# Edits to a helical minibinder against a Flavobacteriaceae DUF7793 domain-containing protein

Target sequence: MKKSFENSYATYSLVNNILCVSYKKGQLITLPAAKKIVSDRLRLQDHISLPVLCNISDFQYANYAARNYLAHTGSLLTQAVAIVCADIEQQSMSTYFIDVCVPSVPTRVFLDEPSAFQFLHNYKKVRL

Starting binder sequence: SEEDYKELLKVAKEEAKENGLTKKEQDYLYLSGKQLIKNYGFSIPETIKAVKQDVKDIAEAKKAKQ

The predicted pose of the binder on its target:
Amino acid sequence: MKKSFENSYATYSLVNNILCVSYKKGQLITLPAAKKIVSDRLRLQDHISLPVLCNISDFQYANYAARNYLAHTGSLLTQAVAIVCADIEQQSMSTYFIDVCVPSVPTRVFLDEPSAFQFLHNYKKVRL
Amino acid sequence: SEEDYKELLKVAKEEAKENGLTKKEQDYLYLSGKQLIKNYGFSIPETIKAVKQDVKDIAEAKKAKQ
């Protein structure tokens, strides 16, 4: 499954059965945007449950309604989520997001992609 | 500015107290508002409006869990 897709908010790519979502710069993410982000992810996944890497290096803001949606309904067909941050400020905000929204799936914060892939590798299903 | 951040912190504390929010929720509100000011150049009135909307949404989410 080698697919990529792009909308106004994010780019999506499948890398070794891990779905990588990279958030775009300059977007205020509200609930309608969060719903679009999830809807396009689900369409790309085509009913296949996958571990997800969220790269938030270029991410700047989402309100609570959007974050809460992503943490619960927006975790449909995700086995686990790794959040990759560019700096300590993003790491702190991501930690508070987890504490406040309490995502429905295992969710962890990383400062590098290799560590995030290593974590997500444990959630790749043997059903291949 | 530093004055803006001090006002934001004061508002986050007041909102958390008035709405029974946790310390983590208060810290979330402060950091979230700080991003609006730092990254988007929001004025303090604009930032406070966004913070108050988040408080409303947090309270609503807590009620739905009951």

The site on the DUF7793 protein combined helical residues, including Y64, R67, E89, M93, Y96, D99 and V100, with loop residues Q27, L28, Q60 and Y61. The 66-residue binder met it with helices 2 and 3 and the loop between them. All structures and binding outcomes here were predicted, and none was measured. Each candidate was made from, and compared with, the best design so far, called the reference.

## Helix 3 and the middle of helix 2

The first candidate carried L31->F in helix 2 and D57->L in helix 3, where the old residues lay against target Y96 and Y64, respectively. Predicted affinity was far lower. Both contacts survived, but binder K24 lost its salt bridge to target D99, and binder D27 its hydrogen bond to target Y96. The bulkier F31 may have disturbed these neighbours.

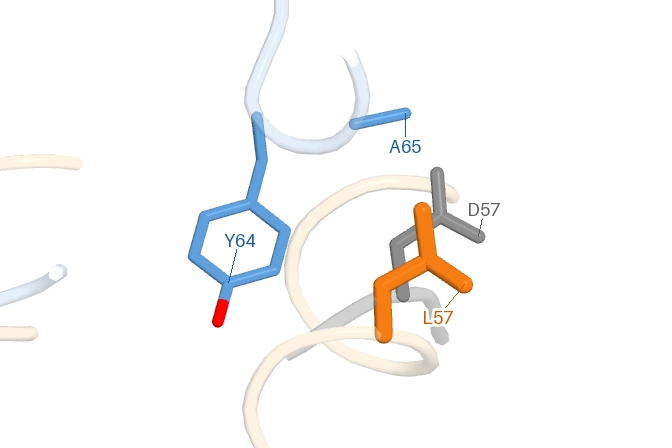
D57->L is shown with the old side chain gray, the new one orange, and target Y64 and A65 blue. In every panel, a dashed line is a polar contact in that particular model; the text follows the consensus of the predictions, so the two can differ.

K38->Y replaced a helix 2 lysine paired with target E89, while D57->Y altered the contact with target Y64. The candidate scored far below the reference. Y38 found no steady partner, and Y57 touched target Y64 and A65. Added packing apparently did not compensate for removing the charged side chains.

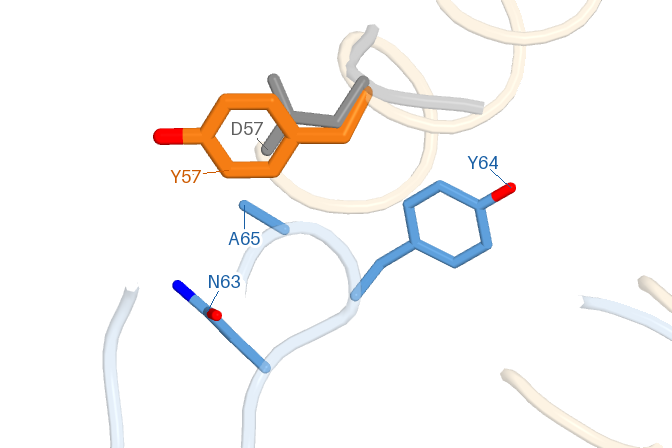
D57->Y is shown with target N63, Y64 and A65.

N39->D and K65->D changed residues that grazed target Q60 and V102, and D57->S shortened the side chain beside target Y64. This was a much poorer predicted binder. S57 still met Y64, but neither new aspartate held a contact. Poor results with dissimilar replacements suggested a preference for D57, although it was never edited alone.

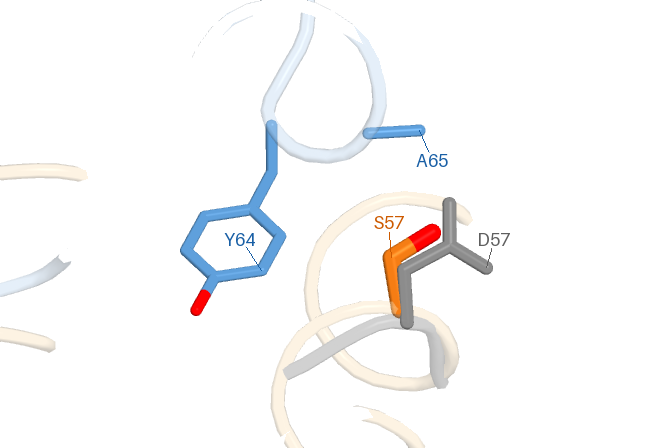
D57->S is shown with target Y64 and A65.

D27->S, Y28->L and L31->I changed three residues touching target Y96, of which Y28 also reached target Y64, R67, M93 and V100. Predicted affinity was about the same, and the edits were not kept. The hydrogen bond to Y96 disappeared and the new leucine covered less surface, but I31 picked up target M93, perhaps offsetting the loss.

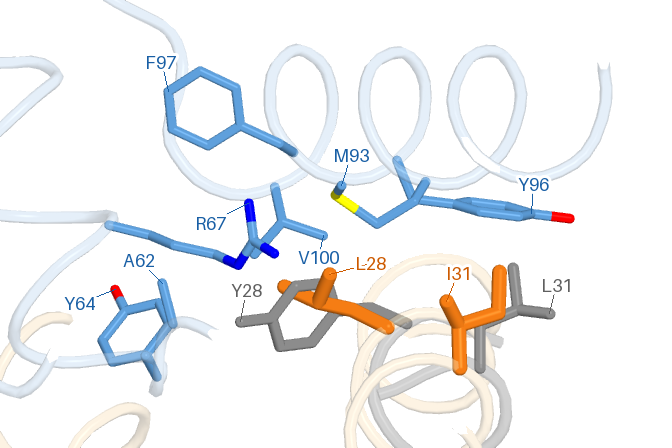
Y28->L and L31->I are shown with target residues including R67, M93, Y96 and V100.

## The amino terminus and the central contacts

S1->N and D4->E altered the binder's first residue and helix 1, neither in steady contact with the target. The candidate was superior by the score and became the reference. The new residues also stayed clear of the target, so contacts did not explain the gain.

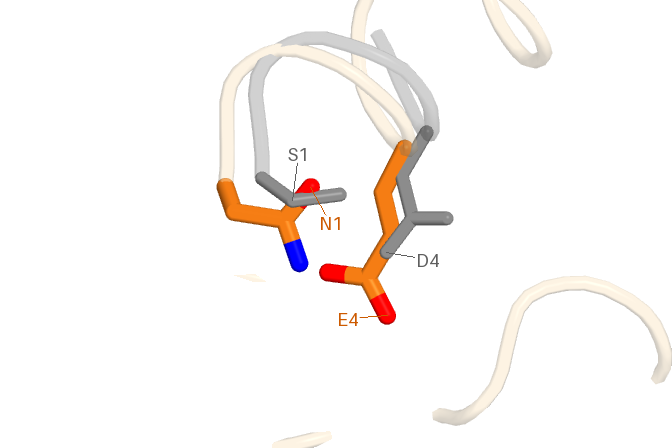
S1->N and D4->E are shown, with no target residue near enough to draw.

Y28->M and Y40->M replaced two helix 2 tyrosines, hydrogen-bonded to the target backbone at Y64 and Q27, respectively. Predicted affinity was higher, and both edits were carried forward. Those bonds were gone, but M28 lay against target Y64, M93, Y96 and V100, and M40 against target L28, Q60 and Y61. Binder N39 gained a backbone hydrogen bond to Q60. Flexible methionine may have let the helix settle better, though neither edit was isolated.

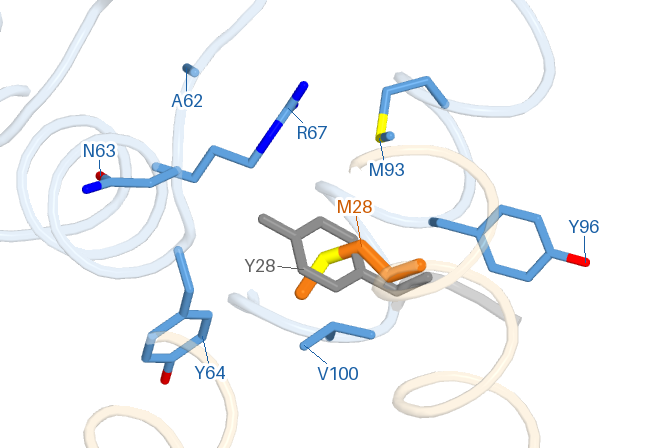
Y28->M is shown with target residues including Y64, M93, Y96 and V100.

D27->E and D54->E lengthened aspartates that hydrogen-bonded to target Y96 and the backbone of target Y64. The result was far inferior by the score. Both bonds were lost, although E54 gained a hydrogen bond to target Y61 and a salt bridge to target R67. Since the Y96 bond had seemed dispensable earlier, the likelier cost was at position 54, where the shorter acid suited the backbone.

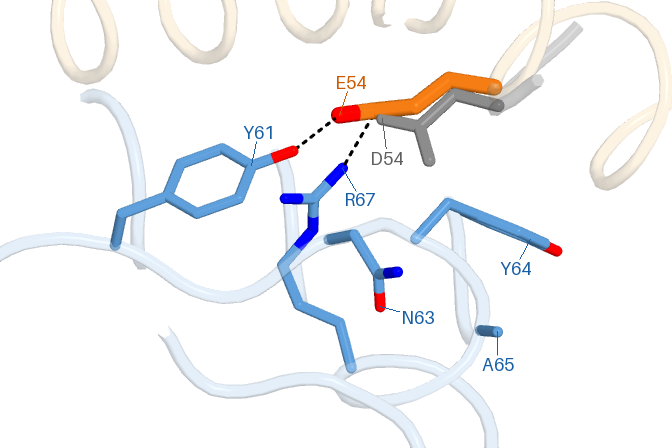
D54->E is shown with target residues including Y61, Y64 and R67.

## The target loops and the neighbouring hydrophobic patch

M40->L and F42->W changed two residues resting on target L28. The candidate scored level with the reference and was set aside. L40 kept target Q60 and Y61 but left L28, which W42 still touched. This edge appeared to accept different hydrophobic shapes.

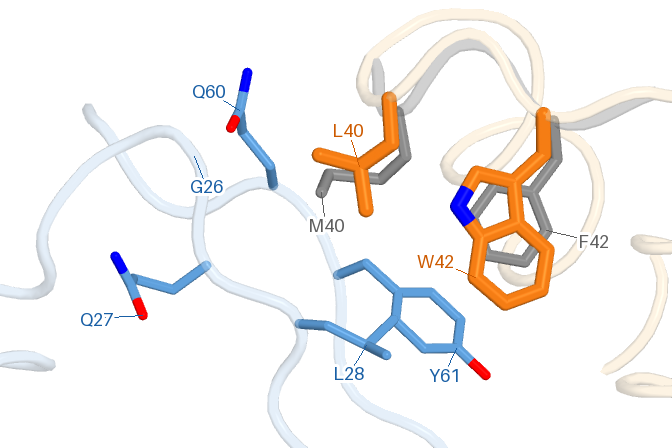
M40->L and F42->W are shown with target residues including L28, Q60 and Y61.

E25->L and M28->I replaced helix 2 residues that shared target V100. Predicted affinity fell sharply. Neither new residue reached V100: L25 met target Y96, while I28 gained target F97 and lost target Y64. Isoleucine, branched near the backbone, may have spanned the patch poorly, or the glutamate may have mattered.

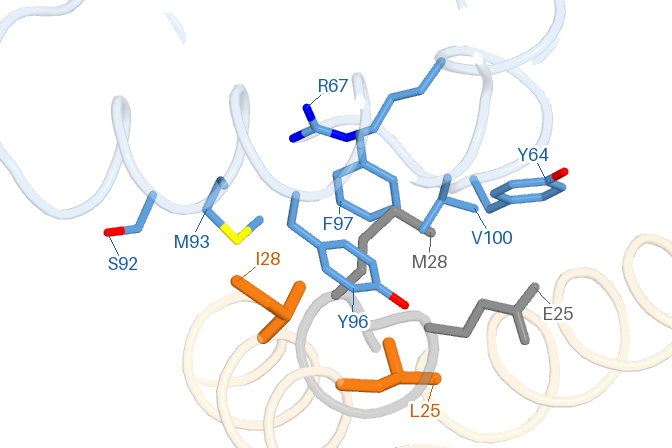
M28->I and E25->L are shown with target residues including Y64, Y96, F97 and V100.

S32->M and Q35->S changed helix 2 residues that only brushed the target around Y61 and M93. Predicted affinity hardly moved, and the reference stood. M32 packed against target F59, Y61 and M93, and S35 hydrogen-bonded to the target Q60 backbone. Binder M28 slid off target Y64 and V100, so gains and losses may have cancelled.

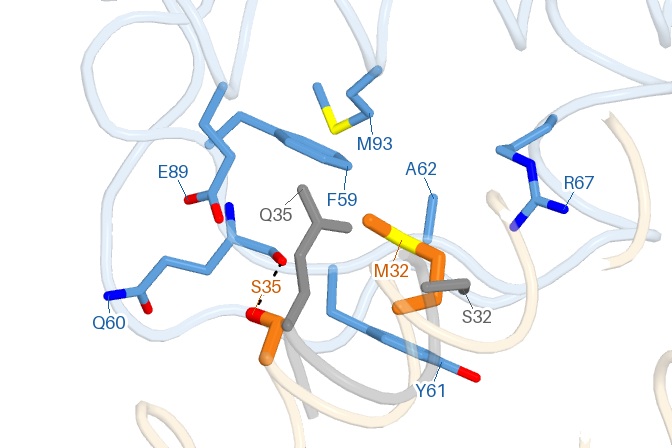
S32->M and Q35->S are shown with target residues including F59, Q60, Y61 and M93.

M28->D, M40->S and F42->Y changed the residues covering the target's M93 and Y96 patch and its L28 loop. The candidate scored far below the reference, and the binder could not be placed reliably. Putting charge and polarity at both hydrophobic contacts probably removed too much of the packing.

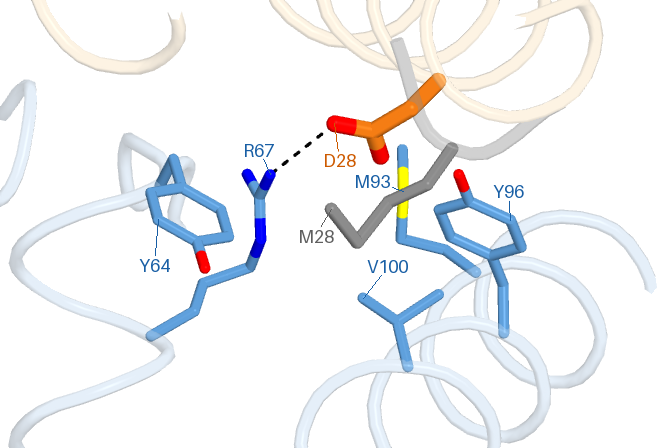
M28->D is shown with target Y64, R67, M93, Y96 and V100.

## The flanks of helices 2 and 3

L31->Q, N39->T and A50->F came together. L31 had touched target S92, M93 and Y96, N39 had hydrogen-bonded to target Q60, and A50 in helix 3 had grazed target Y61. This was a far poorer predicted binder. Q31 lost S92, T39 lost the Q60 bonds, and binder K24 parted from target D99, while F50 reached target L28. Any of these changes could have contributed.

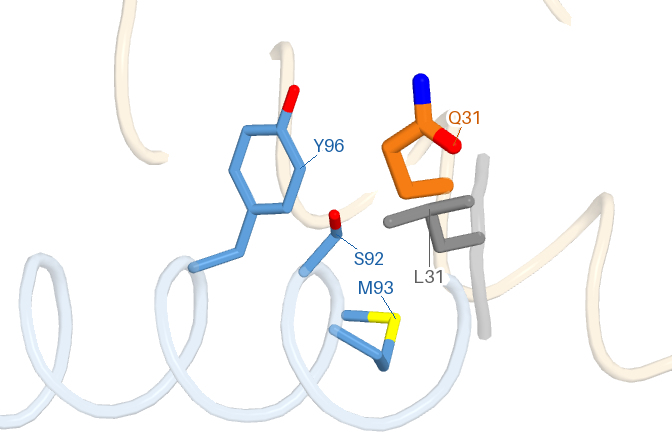
L31->Q is shown with target S92, M93 and Y96.

E25->L was paired with A50->S, at positions beside target V100 and Y61, respectively. Predicted affinity was much lower. L25 retained V100 and S50 hydrogen-bonded to Y61, but binder M28 lost target Y64. Both candidates carrying L25 lost that contact, suggesting an indirect effect on position 28.

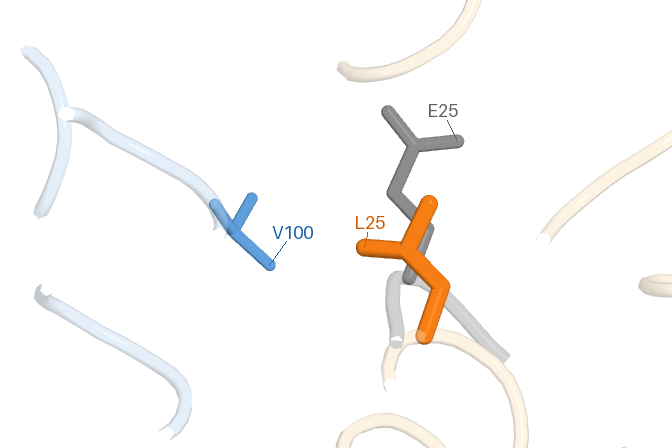
E25->L is shown with target V100.

N39->Q lengthened the amide bonded to target Q60, and I58->Y enlarged a helix 3 residue against target Y64. The candidate was greatly inferior by the score. Y58 extended to target A65 and N68, but Q39 made no hydrogen bond and binder E25 left target V100. The Q60 bonds may have required asparagine's particular geometry.

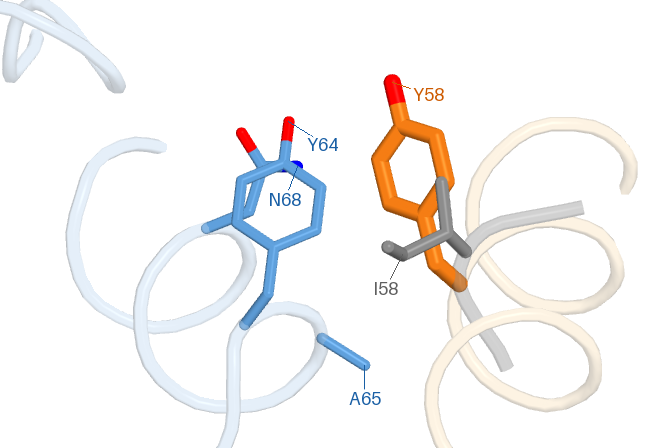
I58->Y is shown with target Y64, A65 and N68, the old binder overlaid on the new pose.

F42->W, at the target L28 contact, was combined with A50->H, near target Y61. The pair scored far below the reference. W42 kept L28, H50 had no stable partner, and binder M40 lost Y61. Because W42 had been tolerated before, crowding by histidine was the more plausible cause.

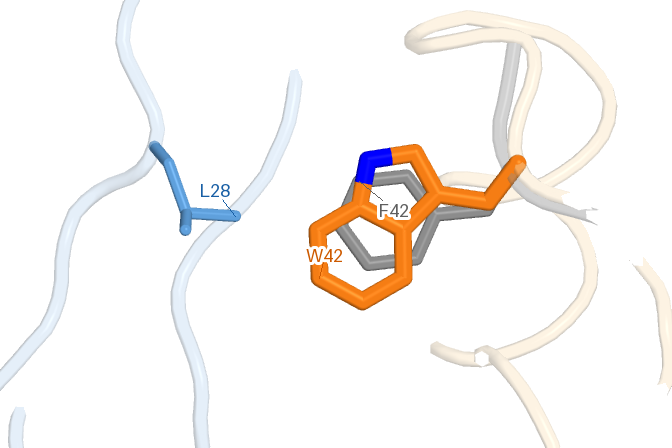
F42->W is shown with target L28.

## The face opposite target E89 to V100

D27->G, M28->Y and K38->D changed, respectively, the hydrogen-bond partner of target Y96, the central hydrophobic contact and the salt-bridge partner of target E89. The candidate was a better predicted binder and became the reference. Y28 added target R67 to the methionine's contacts, whereas G27 scarcely met Y96 and D38 sat near the like-charged E89. The broad ring may have outweighed those apparent costs, but no edit was isolated.

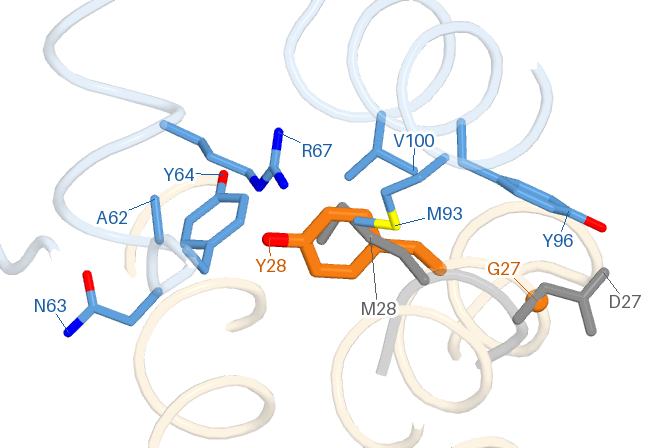
M28->Y and D27->G are shown with target residues including Y64, R67, M93, Y96 and V100.

E25->S and I58->F altered the contacts with target V100 and Y64, respectively. Predicted affinity was far lower. S25 only skimmed V100, and F58 touched both target residues while binder Y28 lost them. The new ring seemed to compete with the tyrosine for the same surface.

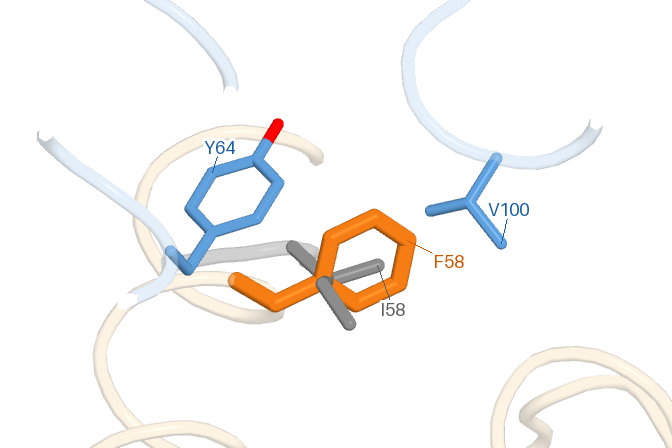
I58->F is shown with target Y64 and V100.

E25->G and I58->E changed the same contacts, alongside L31->F opposite target S92, M93 and Y96. The candidate scored below the reference. The binder shifted, with F31 against target E89 and M93, and E58 hydrogen-bonded to target Y96. Binder Y28 again lost target Y64 and V100, which probably contributed to the decline.

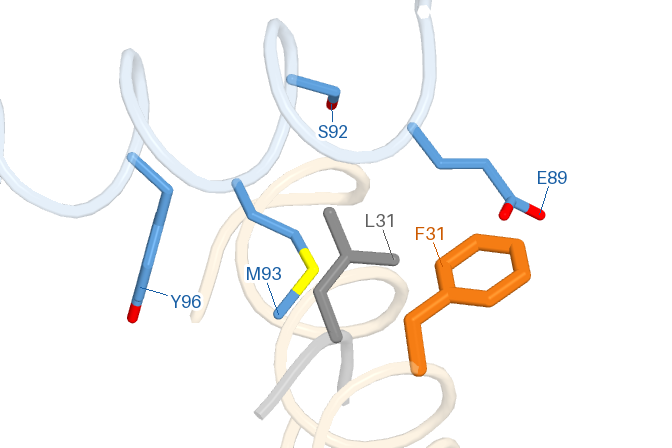
L31->F is shown with target E89, S92, M93 and Y96.

## The whole interface

The best design came from the D27->G, M28->Y and K38->D candidate. It differed from the start by S1->N, D4->E, D27->G, K38->D and Y40->M, scored far above it, and had a confidently predicted interface.

Final binder sequence: NEEEYKELLKVAKEEAKENGLTKKEQGYLYLSGKQLIDNMGFSIPETIKAVKQDVKDIAEAKKAKQ

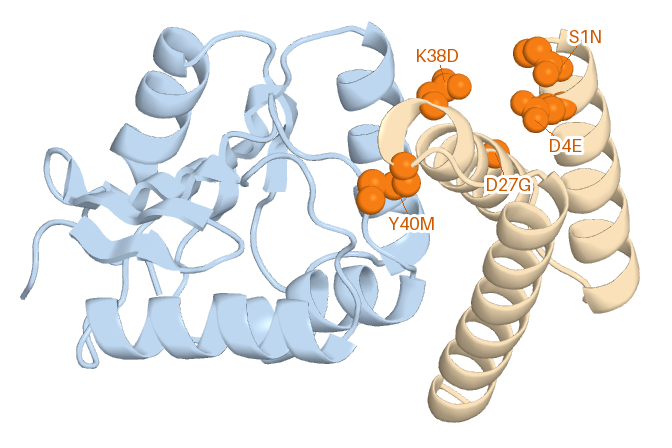
The final complex is shown with the target pale blue, the binder pale orange and side chains differing from the start as orange spheres.

The predictions favored a broad or flexible hydrophobic side chain at binder position 28, tyrosine or methionine, spanning target Y64, M93, Y96 and V100, with E25 and an aliphatic residue at 31 alongside. At the target loops, they favored binder N39 bonded to Q60 and hydrophobic residues at binder positions 40 and 42. Around target Y64, they favored binder D54 on the backbone and D57 and I58 packed against the residue.

The polar bonds from binder positions 27 and 38 appeared dispensable. The predictions disfavored candidates that made positions 28 and 40 small and polar, enlarged A50, or put aromatic rings at 31 or 58, though all these preferences were inferred from combined edits. New contacts brought no predicted benefit when binder residue 28 lost its hold on target Y64.